Designing an antibody Fv against a Clostridiaceae spore coat protein

How does an antibody grip a mostly helical surface where oily and charged side chains lie together? This site, on a spore coat protein from a Clostridiaceae bacterium, mixes leucine, isoleucine and methionine with glutamate, arginine, lysine and histidine. Covering nonpolar groups is generally favorable, but taking water away from polar ones has a cost unless they find new partners.

The target sequence is: MTKIGDKEIMYTLLNEHKVCASSLTNLILESSNQALRNDAAGILSRTFQHQKTIFDVMAQKGWYTVQQASPQDIYNARTETSKIQSSIGQM

The starting antibody is: VH: DVKLVESGGGLVKLGGSLKLSCAASGFFFGLYTMSWVRQTPEKRLELVATIFLRGSKSYHPDTMKGRFTISRDNAKNTLYLQMSSLKSEDTALYYCARADPLFLGGLDYWGQGTTLTVSS VL: DVVMTQTPLSLPVSLGDPASISCRSSQSVDEDDGLNSLHWYLQKPGQSPKLLIYKISNRFSGVPDKFSGSGSGTDFTLKISRVEAEDQGVYFCSQSSLSSATFGGGTKLEIK

The predicted pose of the binder on its target:
């Protein structure tokens, strides 16, 4: 049963996990200590699991619209990737 | 291993104040919603407060409104409960507990608790 | 406000017998909602509560398969297929979300 404020609660939690993920990513990218990088990567992976759980609930409730990639969207992405790879190879 | 250790309980007079602490270790504290749950002398469990990952949002039952403040210091891996205007019905064993979003509000780890006794 | 009612309050059981504990909520738990659910906790003598079953029927890590949860709507059941001495304690049901929780009054299970 949806209550007043449930959407706000879930959105807040979703956003807090996105902030956590961004901060951990920056920590990893700025660290030369391999043990710290490994530990942060493990926590980042768990952050993704938490975010996915919250995201899926919100999507099921229609609070966060999810679009599936069409075959054309996949084709377009592959074409753009191929263009990028060709450009790198000519450098 | 996940470990939660509460402290700061004691004997307090009616209308008094007390601050509880919970030291967390064995997990990344800033990734979890944290809660205080109390167990009354009659052994009933009651949620006291919940606080989100960054401490910017907290929730508590209407019966606790205005008297209790949950807070956290993620740099110190510590959860707090500031209690004021204490009443006899606040006498209880206070637990710190961790909520995992994968369990949808299930409290997967609890501390051993710290006792608050409110005397007249 | 949600009210959780557990029955029985006291459950004496012979060693090796099955046990069944009921939990009723004043507000429906929608299994497909994803916003809140029903959980079971066991508090053994002298210990803090421990998560036993989450989201109606899922056993928490390390919980033996003799424990099973079921139910929907407002009515939920915890079953223990064969009670052993280490199963003694107080069982609590709880309806909770990521921001709130309400607990039942508890069921004390004892070997008679």
């Amino acid at each position: 049963m949806t209550k007043i404020g449930d959407k706000e609660i879930m959105y807040t939690l979703l956003n807090e996990h996105k902030v956590c993920a961004s901060s951990l990513t920056n920590l990893i990218l700025e660290s030369s200590n391999q043990a710290l990088r490994n530990d942060a990567a493990g926590i980042l992976s768990r952050t993704f699991q938490h975010q996915k759980t919250i995201f899926d609930v919100m999507a099921q409730k229609g609070w966060y619209t999810v679009q599936q990639a069409s075959p054309q969207d996949i084709y377009n992405a592959r074409t753009e990737t191929s263009k990028i790879q060709s450009s790198i190879g000519q450098m | 291993d996940v470990k939660l250790v509460e402290s700061g309980g004691g004997l307090v007079k009616l209308g008094g104040s007390l601050k509880l602490s919970c030291a967390a270790s064995g997990f990344f504290f800033g990734l979890y919603t944290m809660s205080w749950v109390r167990q009354t002398p009659e052994k009933r469990l009651e949620l006291v407060a919940t606080i989100f990952l960054r401490g910017s949002k907290s929730y508590h039952p209407d019966t606790m409104k205005g008297r209790f403040t949950i807070s956290r210091d993620n740099a110190k891996n510590t959860l707090y409960l500031q209690m004021s205007s204490l009443k006899s019905e606040d006498t209880a064993l206070y637990y710190c507990a961790r909520a995992d979003p994968l369990f949808l509000g299930g409290l997967d780890y609890w501390g051993q608790g710290t006792t608050l006794t409110v005397s007249s | 406000d949600v009210v959780m009612t557990q029955t029985p309050l006291s459950l004496p059981v012979s060693l090796g017998d099955p046990a069944s504990i009921s939990c009723r909520s004043s507000q429906s738990v929608d299994e497909d909602d994803g916003l809140n659910s029903l959980h079971w906790y066991l508090q053994k003598p002298g210990q803090s509560p421990k998560l036993l079953i989450y989201k109606i029927s899922n056993r928490f890590s390390g919980v033996p398969d003799k424990f099973s949860g079921s139910g929907s709507g407002t009515d939920f059941t915890l079953k223990i297929s064969r009670v052993e001495a280490e199963d003694q304690g107080v069982y609590f049901c709880s309806q909770s979300s990521l921001s709130s929780a309400t607990f039942g009054g508890g069921t004390k299970l004892e070997i008679k």

Residues are numbered sequentially along each chain, not by an antibody numbering scheme, and those marked heavy or light belong to the binder. All structures here are predictions, and effects on binding are computed from them rather than measured. Each trial edits the working design, the best so far, and is compared with it.

Q: What does heavy G55D, in CDR-H2, do to the starting design?

A: Predicted binding is essentially unchanged, so the edit is dropped. The glycine only grazes target Glu16, and the aspartate finds no steady partner. Nearby, Glu16 loses hydrogen bonds to heavy Leu53 and Ser56 but gains a salt bridge to heavy Arg54, an exchange that may roughly balance.

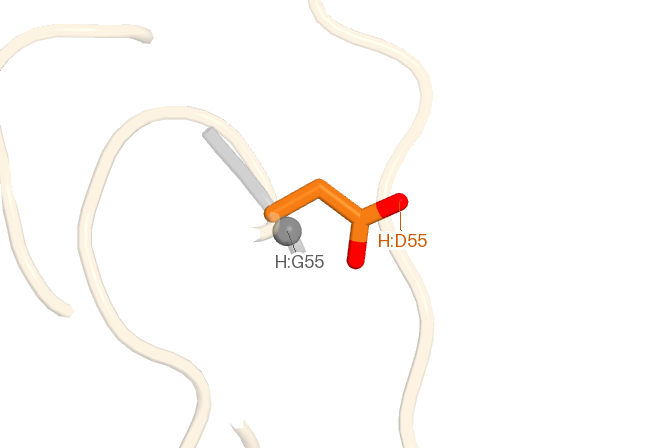
Heavy G55D, with no target residue near enough to draw; close-ups show the old side chain in gray, the new in orange and any target residues in blue. Here and below, any dashes link polar atoms that lie close in one sampled model; the text counts only contacts that most of the models share.

Q: How does light D33M, which removes a charge from CDR-L1, fare?

A: It leaves predicted binding about the same and is not kept. The aspartate rests against target Met1 and forms a salt bridge with target Lys61, whereas methionine simply lies against Lys61. Nonpolar contact with the lysine's long chain may make up for the lost charge pair.

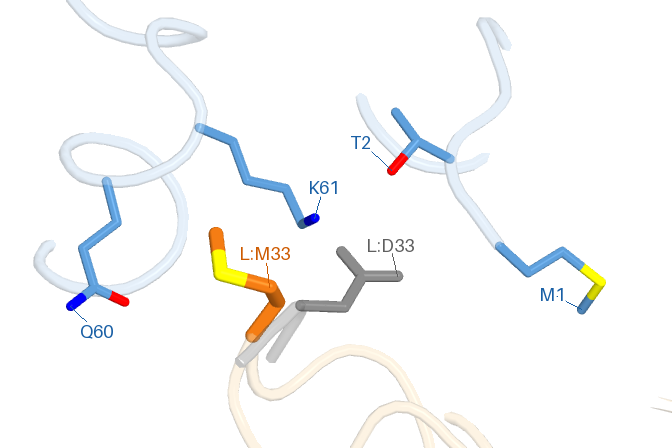
Light D33M with target Met1, Thr2, Gln60 and Lys61.

Q: What follows from combining light N36S in CDR-L1 with light S97T in CDR-L3?

A: Predicted binding holds level, and neither edit is retained. Light position 36 gives up a faint contact with target Met1, while light position 97 has no steady contact before or after. The salt bridge from heavy Lys57 to target Glu8 also disappears, suggesting that it contributes little.

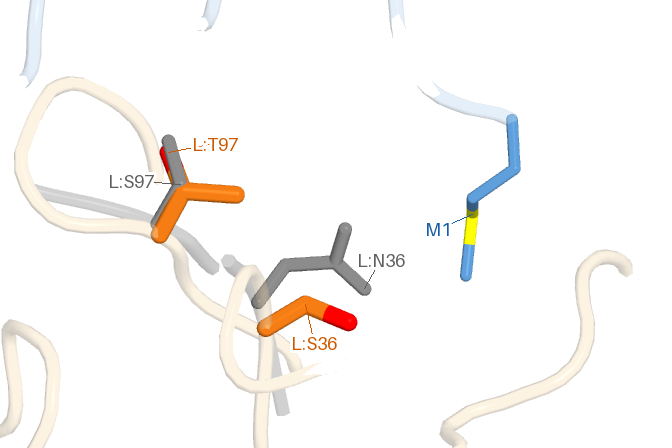
Light N36S and S97T with target Met1.

Q: What happens when heavy L31Y puts an aromatic ring in CDR-H1?

A: There is no clear change in predicted binding, so leucine stays. The pose shifts: leucine meets target Arg46, Thr47 and His50, but tyrosine meets target Cys20, Ser23 and Leu24. Other contacts are both gained and lost, so the antibody seems to trade one arrangement for a comparable one.

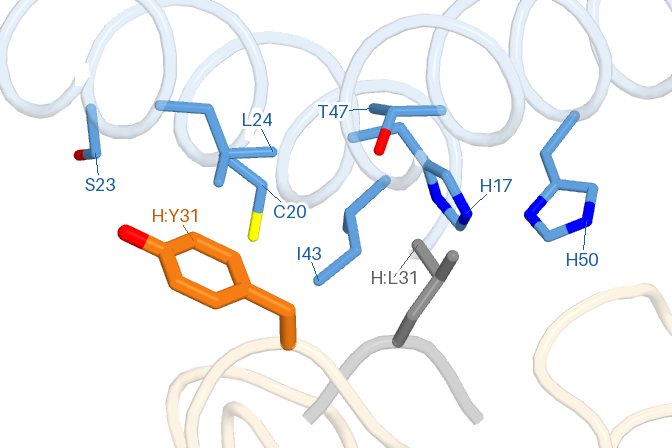
Heavy L31Y among target residues including Cys20, Ser23, Leu24, Thr47 and His50.

Q: What is the effect of heavy Y59S, which takes a ring out of CDR-H2?

A: Predicted binding is about unchanged, and the edit is set aside. Tyrosine leans on target Ile9, and serine makes no lasting contact. Heavy Phe52 also covers Ile9, which may be why the ring can be spared.

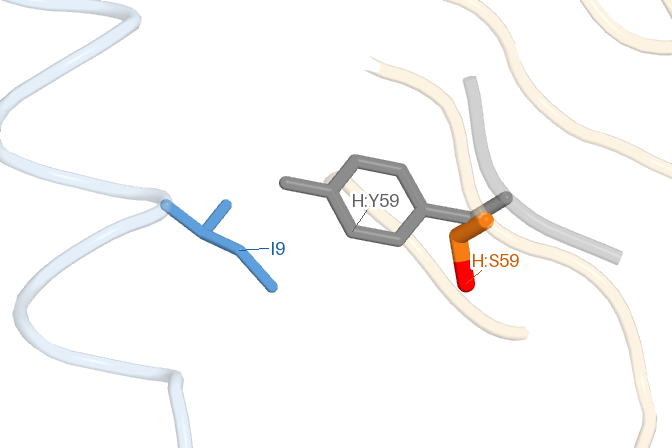
Heavy Y59S beside target Ile9.

Q: How does the design respond to light E31P in CDR-L1?

A: Predicted binding is improved, and the edit enters the working design. Neither residue touches the target steadily, and the contacts of heavy Pro101 with target Ile54 and light Asp33 with target Met1 are lost, so contacts do not explain the gain. Proline restricts the backbone and might steady the loop, or removing the charge might help.

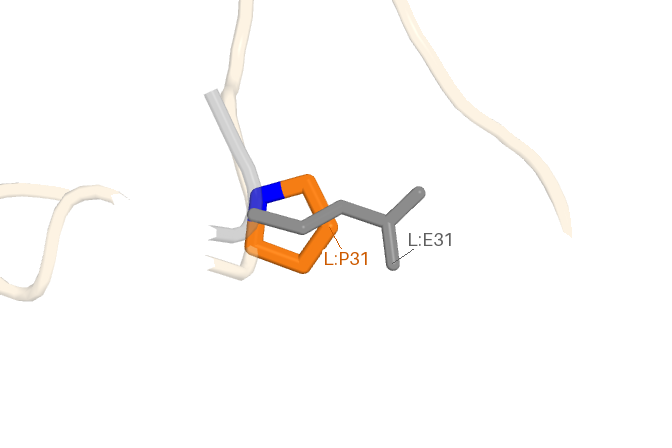
Light E31P, with no target residue near enough to draw.

Q: What comes of heavy L53K in CDR-H2?

A: Predicted binding is sharply reduced, and the edit is rejected. Leucine sits against target Glu16 and His17, with a backbone hydrogen bond to Glu16. The lysine variant cannot be placed reliably, so its contacts are unknown. Despite the nearby glutamate, this spot may be too enclosed for a long, charged side chain.

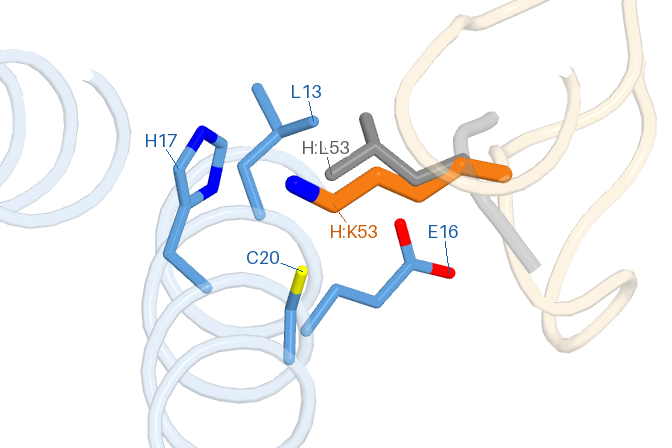
Heavy L53K with target Leu13, Glu16, His17 and Cys20.

Q: What if heavy L31G removes that CDR-H1 side chain altogether?

A: Predicted binding stays about where it was, and leucine is retained. Packing against target Arg46, Thr47 and His50 gives way to glancing contact with target His17 and His50, while heavy Phe28 picks up target Leu24. With both glycine and tyrosine tolerated, this position appears undemanding.

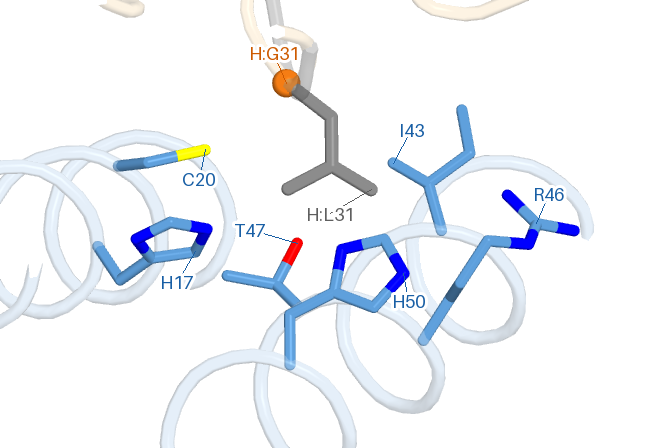
Heavy L31G among target residues including His17, Arg46, Thr47 and His50.

Q: How do heavy R54D and K57V act together in CDR-H2?

A: They greatly reduce predicted binding and are discarded. Beforehand, heavy Arg54 lies against target Glu16 and Val19, and heavy Lys57 pairs with target Glu8 and touches target Thr12. The variant yields no trustworthy pose. Repulsion between the new aspartate and Glu16 is plausible, but this trial cannot separate the two edits.

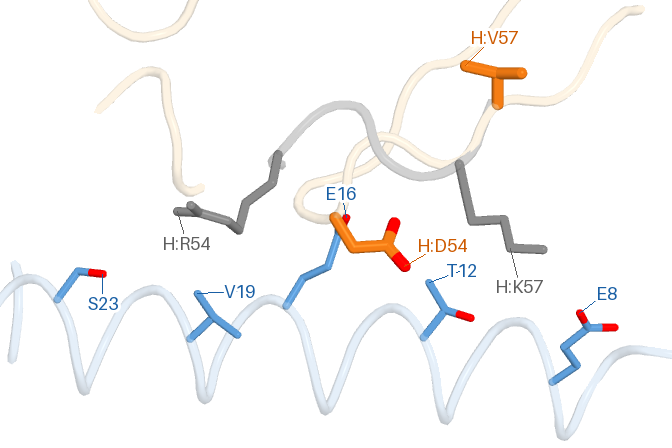
Heavy R54D and K57V laid onto the earlier design's pose, with target Glu8, Thr12, Glu16, Val19 and Ser23.

Q: What does heavy P101V do in CDR-H3?

A: It improves predicted binding and is carried forward. In the working design proline contacts target His50, whereas valine reaches target Thr53 and Ile54, about a helical turn further along. Its branched, nonpolar side chain probably fits well against the isoleucine and the threonine's methyl group, although a freer backbone could also contribute.

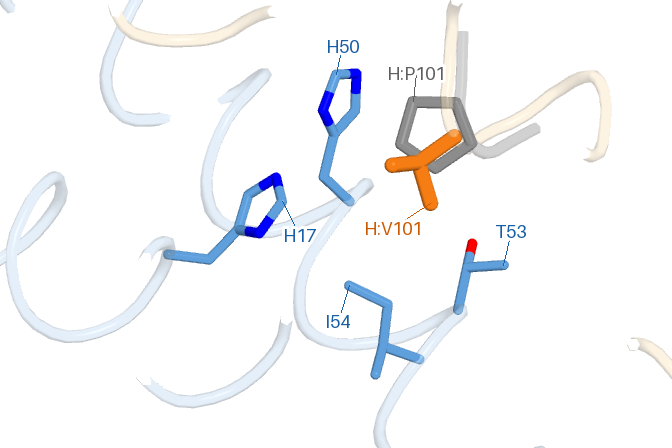
Heavy P101V with target His17, His50, Thr53 and Ile54.

Q: What results from light D32K, a charge reversal in CDR-L1?

A: Predicted binding hardly moves, so aspartate remains. A backbone hydrogen bond to target Gln60 fades to a marginal contact. Neither side chain forms a salt bridge with the target, which may explain why the sign of the charge matters so little.

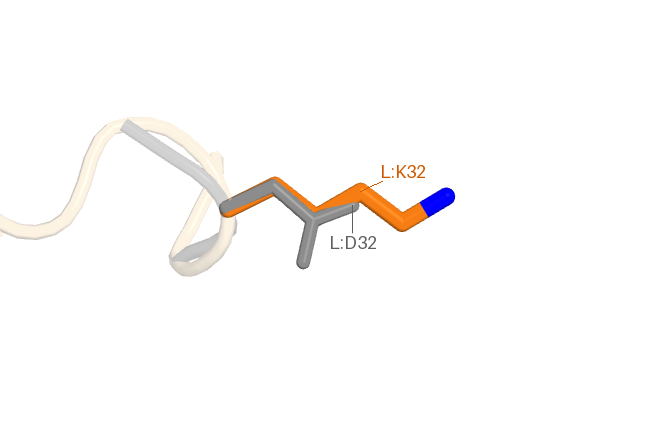
Light D32K, with no target residue within drawing range.

Q: How does heavy R54L in CDR-H2 fare alongside light L98F in CDR-L3?

A: The pair improves predicted binding, and both edits join the working design. Heavy Leu54 keeps the arginine's contacts with target Glu16 and Val19, including the backbone hydrogen bond to Glu16, though heavy Ser56 loses its own bond to that glutamate. Light Phe98 covers target Met10 and Leu13, as leucine does. Closer nonpolar packing on the same partners is a reasonable guess, but neither edit can be credited alone.

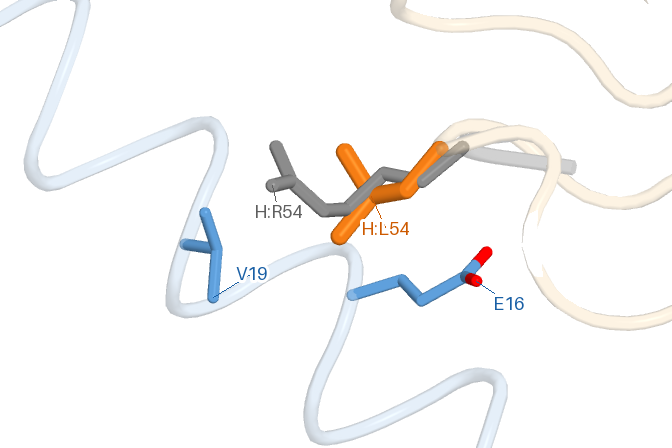
Heavy R54L with target Glu16 and Val19.

Q: What happens when light D33E lengthens that CDR-L1 side chain by one carbon?

A: Predicted binding is reduced, and the edit is dropped. By now the aspartate hydrogen-bonds to the backbone of target Met1 and has a backbone hydrogen bond to target Lys61. Glutamate replaces these with a salt bridge to Lys61, and heavy Phe28 loses target Leu24. The shorter acid may suit the present loop geometry better; methionine is tolerated in an earlier design that lacks those hydrogen bonds.

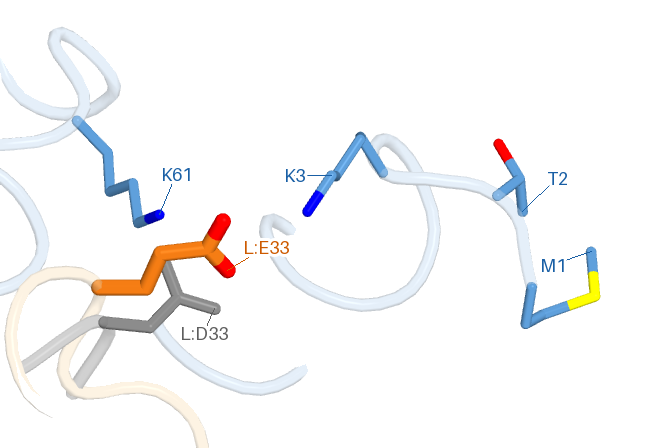
Light D33E with target Met1, Thr2, Lys3 and Lys61.

Q: What is the outcome of heavy L53F in CDR-H2?

A: A large reduction in predicted binding follows, so leucine stays. Phenylalanine keeps the same contacts with target Glu16 and His17, so these do not explain the result. Elsewhere, heavy Asp100 trades its salt bridge with target Arg46 for a hydrogen bond to target His50, heavy Phe28 loses target Leu24, and heavy Ser56 regains Glu16. Taken with the lysine trial, this suggests a need for leucine's size and shape.

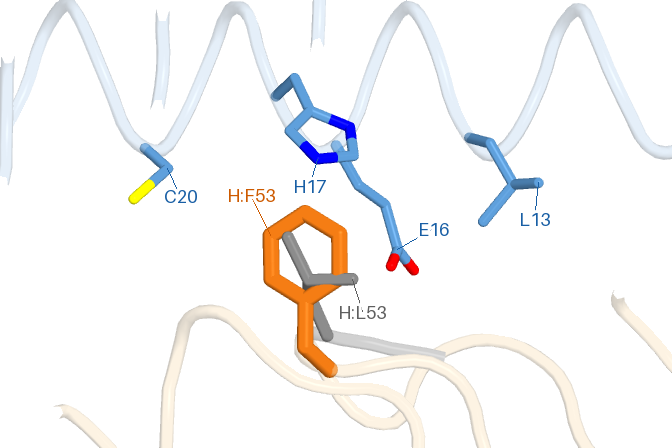
Heavy L53F with target Leu13, Glu16, His17 and Cys20.

Q: What do heavy K57H in CDR-H2 and heavy D100Y in CDR-H3 do together?

A: Predicted binding is reduced, and neither is kept. Histidine preserves the contact with target Thr12 and adds a hydrogen bond to target Glu16. Tyrosine forfeits the salt bridge to target Arg46 without finding another partner, and heavy Val101 loses target Thr53. The CDR-H3 losses might outweigh the new bond, but the edits are not tested separately.

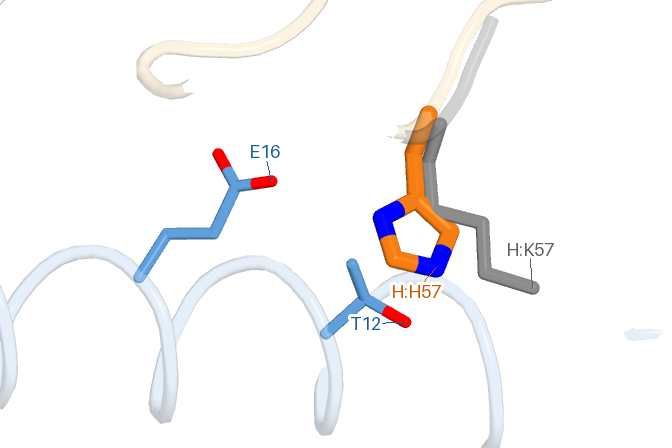
Heavy K57H with target Thr12 and Glu16.

Q: How does light S99T, which adds a methyl group to CDR-L3, turn out?

A: Predicted binding is much the same, and serine stays. Threonine turns a slight touch on target Ile9 into firmer packing, while the salt bridge from heavy Asp100 to target Arg46 is lost. These effects may cancel, or both may be small.

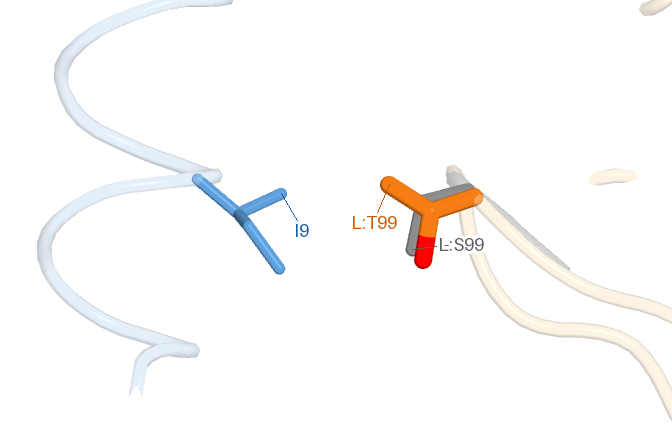
Light S99T beside target Ile9.

Q: What if heavy S56N in CDR-H2 is paired with light D32K?

A: The edits leave predicted binding effectively unchanged and are not adopted. Heavy position 56 loses its faint contact with target Glu16, and heavy Phe28 loses target Leu24. Light Lys32 makes a backbone hydrogen bond to target Gln60, which the aspartate now only brushes. That bond comes and goes with either residue, so it seems unimportant.

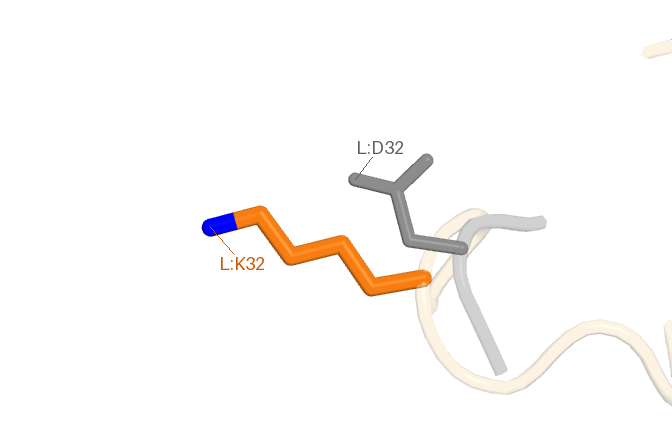
Light D32K, with no target residue close enough to show.

Q: What does heavy L102E, which adds a charge to CDR-H3, bring about?

A: No appreciable change appears in predicted binding, and leucine is kept. Leucine rests on target Gln49 and His50, while glutamate rests on target His50 and Thr53 and hydrogen-bonds to the threonine. That polar partner may help accommodate the charge. Heavy Asp100 again loses its salt bridge to target Arg46 with no net penalty.

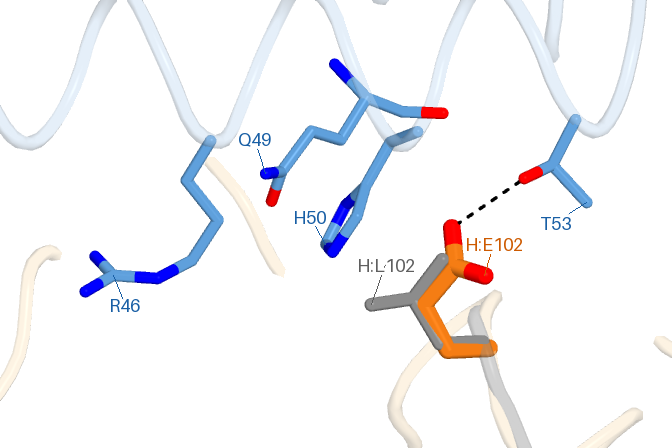
Heavy L102E with target Arg46, Gln49, His50 and Thr53.

The best design overall carries light E31P, heavy P101V, heavy R54L and light L98F, and its predicted binding is greatly improved over the start, with a confidently modelled interface. Its sequence is: VH: DVKLVESGGGLVKLGGSLKLSCAASGFFFGLYTMSWVRQTPEKRLELVATIFLLGSKSYHPDTMKGRFTISRDNAKNTLYLQMSSLKSEDTALYYCARADVLFLGGLDYWGQGTTLTVSS VL: DVVMTQTPLSLPVSLGDPASISCRSSQSVDPDDGLNSLHWYLQKPGQSPKLLIYKISNRFSGVPDKFSGSGSGTDFTLKISRVEAEDQGVYFCSQSSFSSATFGGGTKLEIK

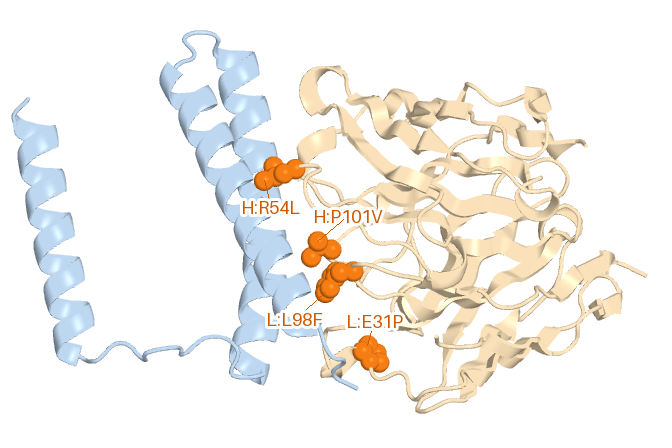
The whole final complex, with the target in pale blue, the binder in pale orange and side chains that differ from the start as orange spheres.

What does this target want from a binder? The predictions favor nonpolar side chains fitted against its helices, supported by backbone hydrogen bonds. In CDR-H2, they favor leucine at heavy 53, against target Glu16 and His17. Heavy Phe52 covers target Ile9, Thr12 and Leu13, though no trial tests it. Heavy Leu54, on target Glu16 and Val19, is favored jointly with aromatic light Phe98, on target Met10 and Leu13. In CDR-H3, small, branched heavy Val101 suits target His50, Thr53 and Ile54.

In CDR-L1, the predictions favor proline at light 31, despite its lack of steady contact, and aspartate over glutamate at light 33. Light Leu35, against target residues including Met10 and Trp63, and heavy Phe28, against target Leu24 and Ile43, supply further packing but are also untested. Heavy positions 31, 55, 59 and 102 and light positions 32 and 99 tolerate the edits tried, and individual salt bridges often vanish at no net cost.

The predictions argue most strongly against lysine or phenylalanine at heavy 53 and the combination of heavy R54D with K57V, and less strongly against light D33E and the pairing of heavy K57H with D100Y.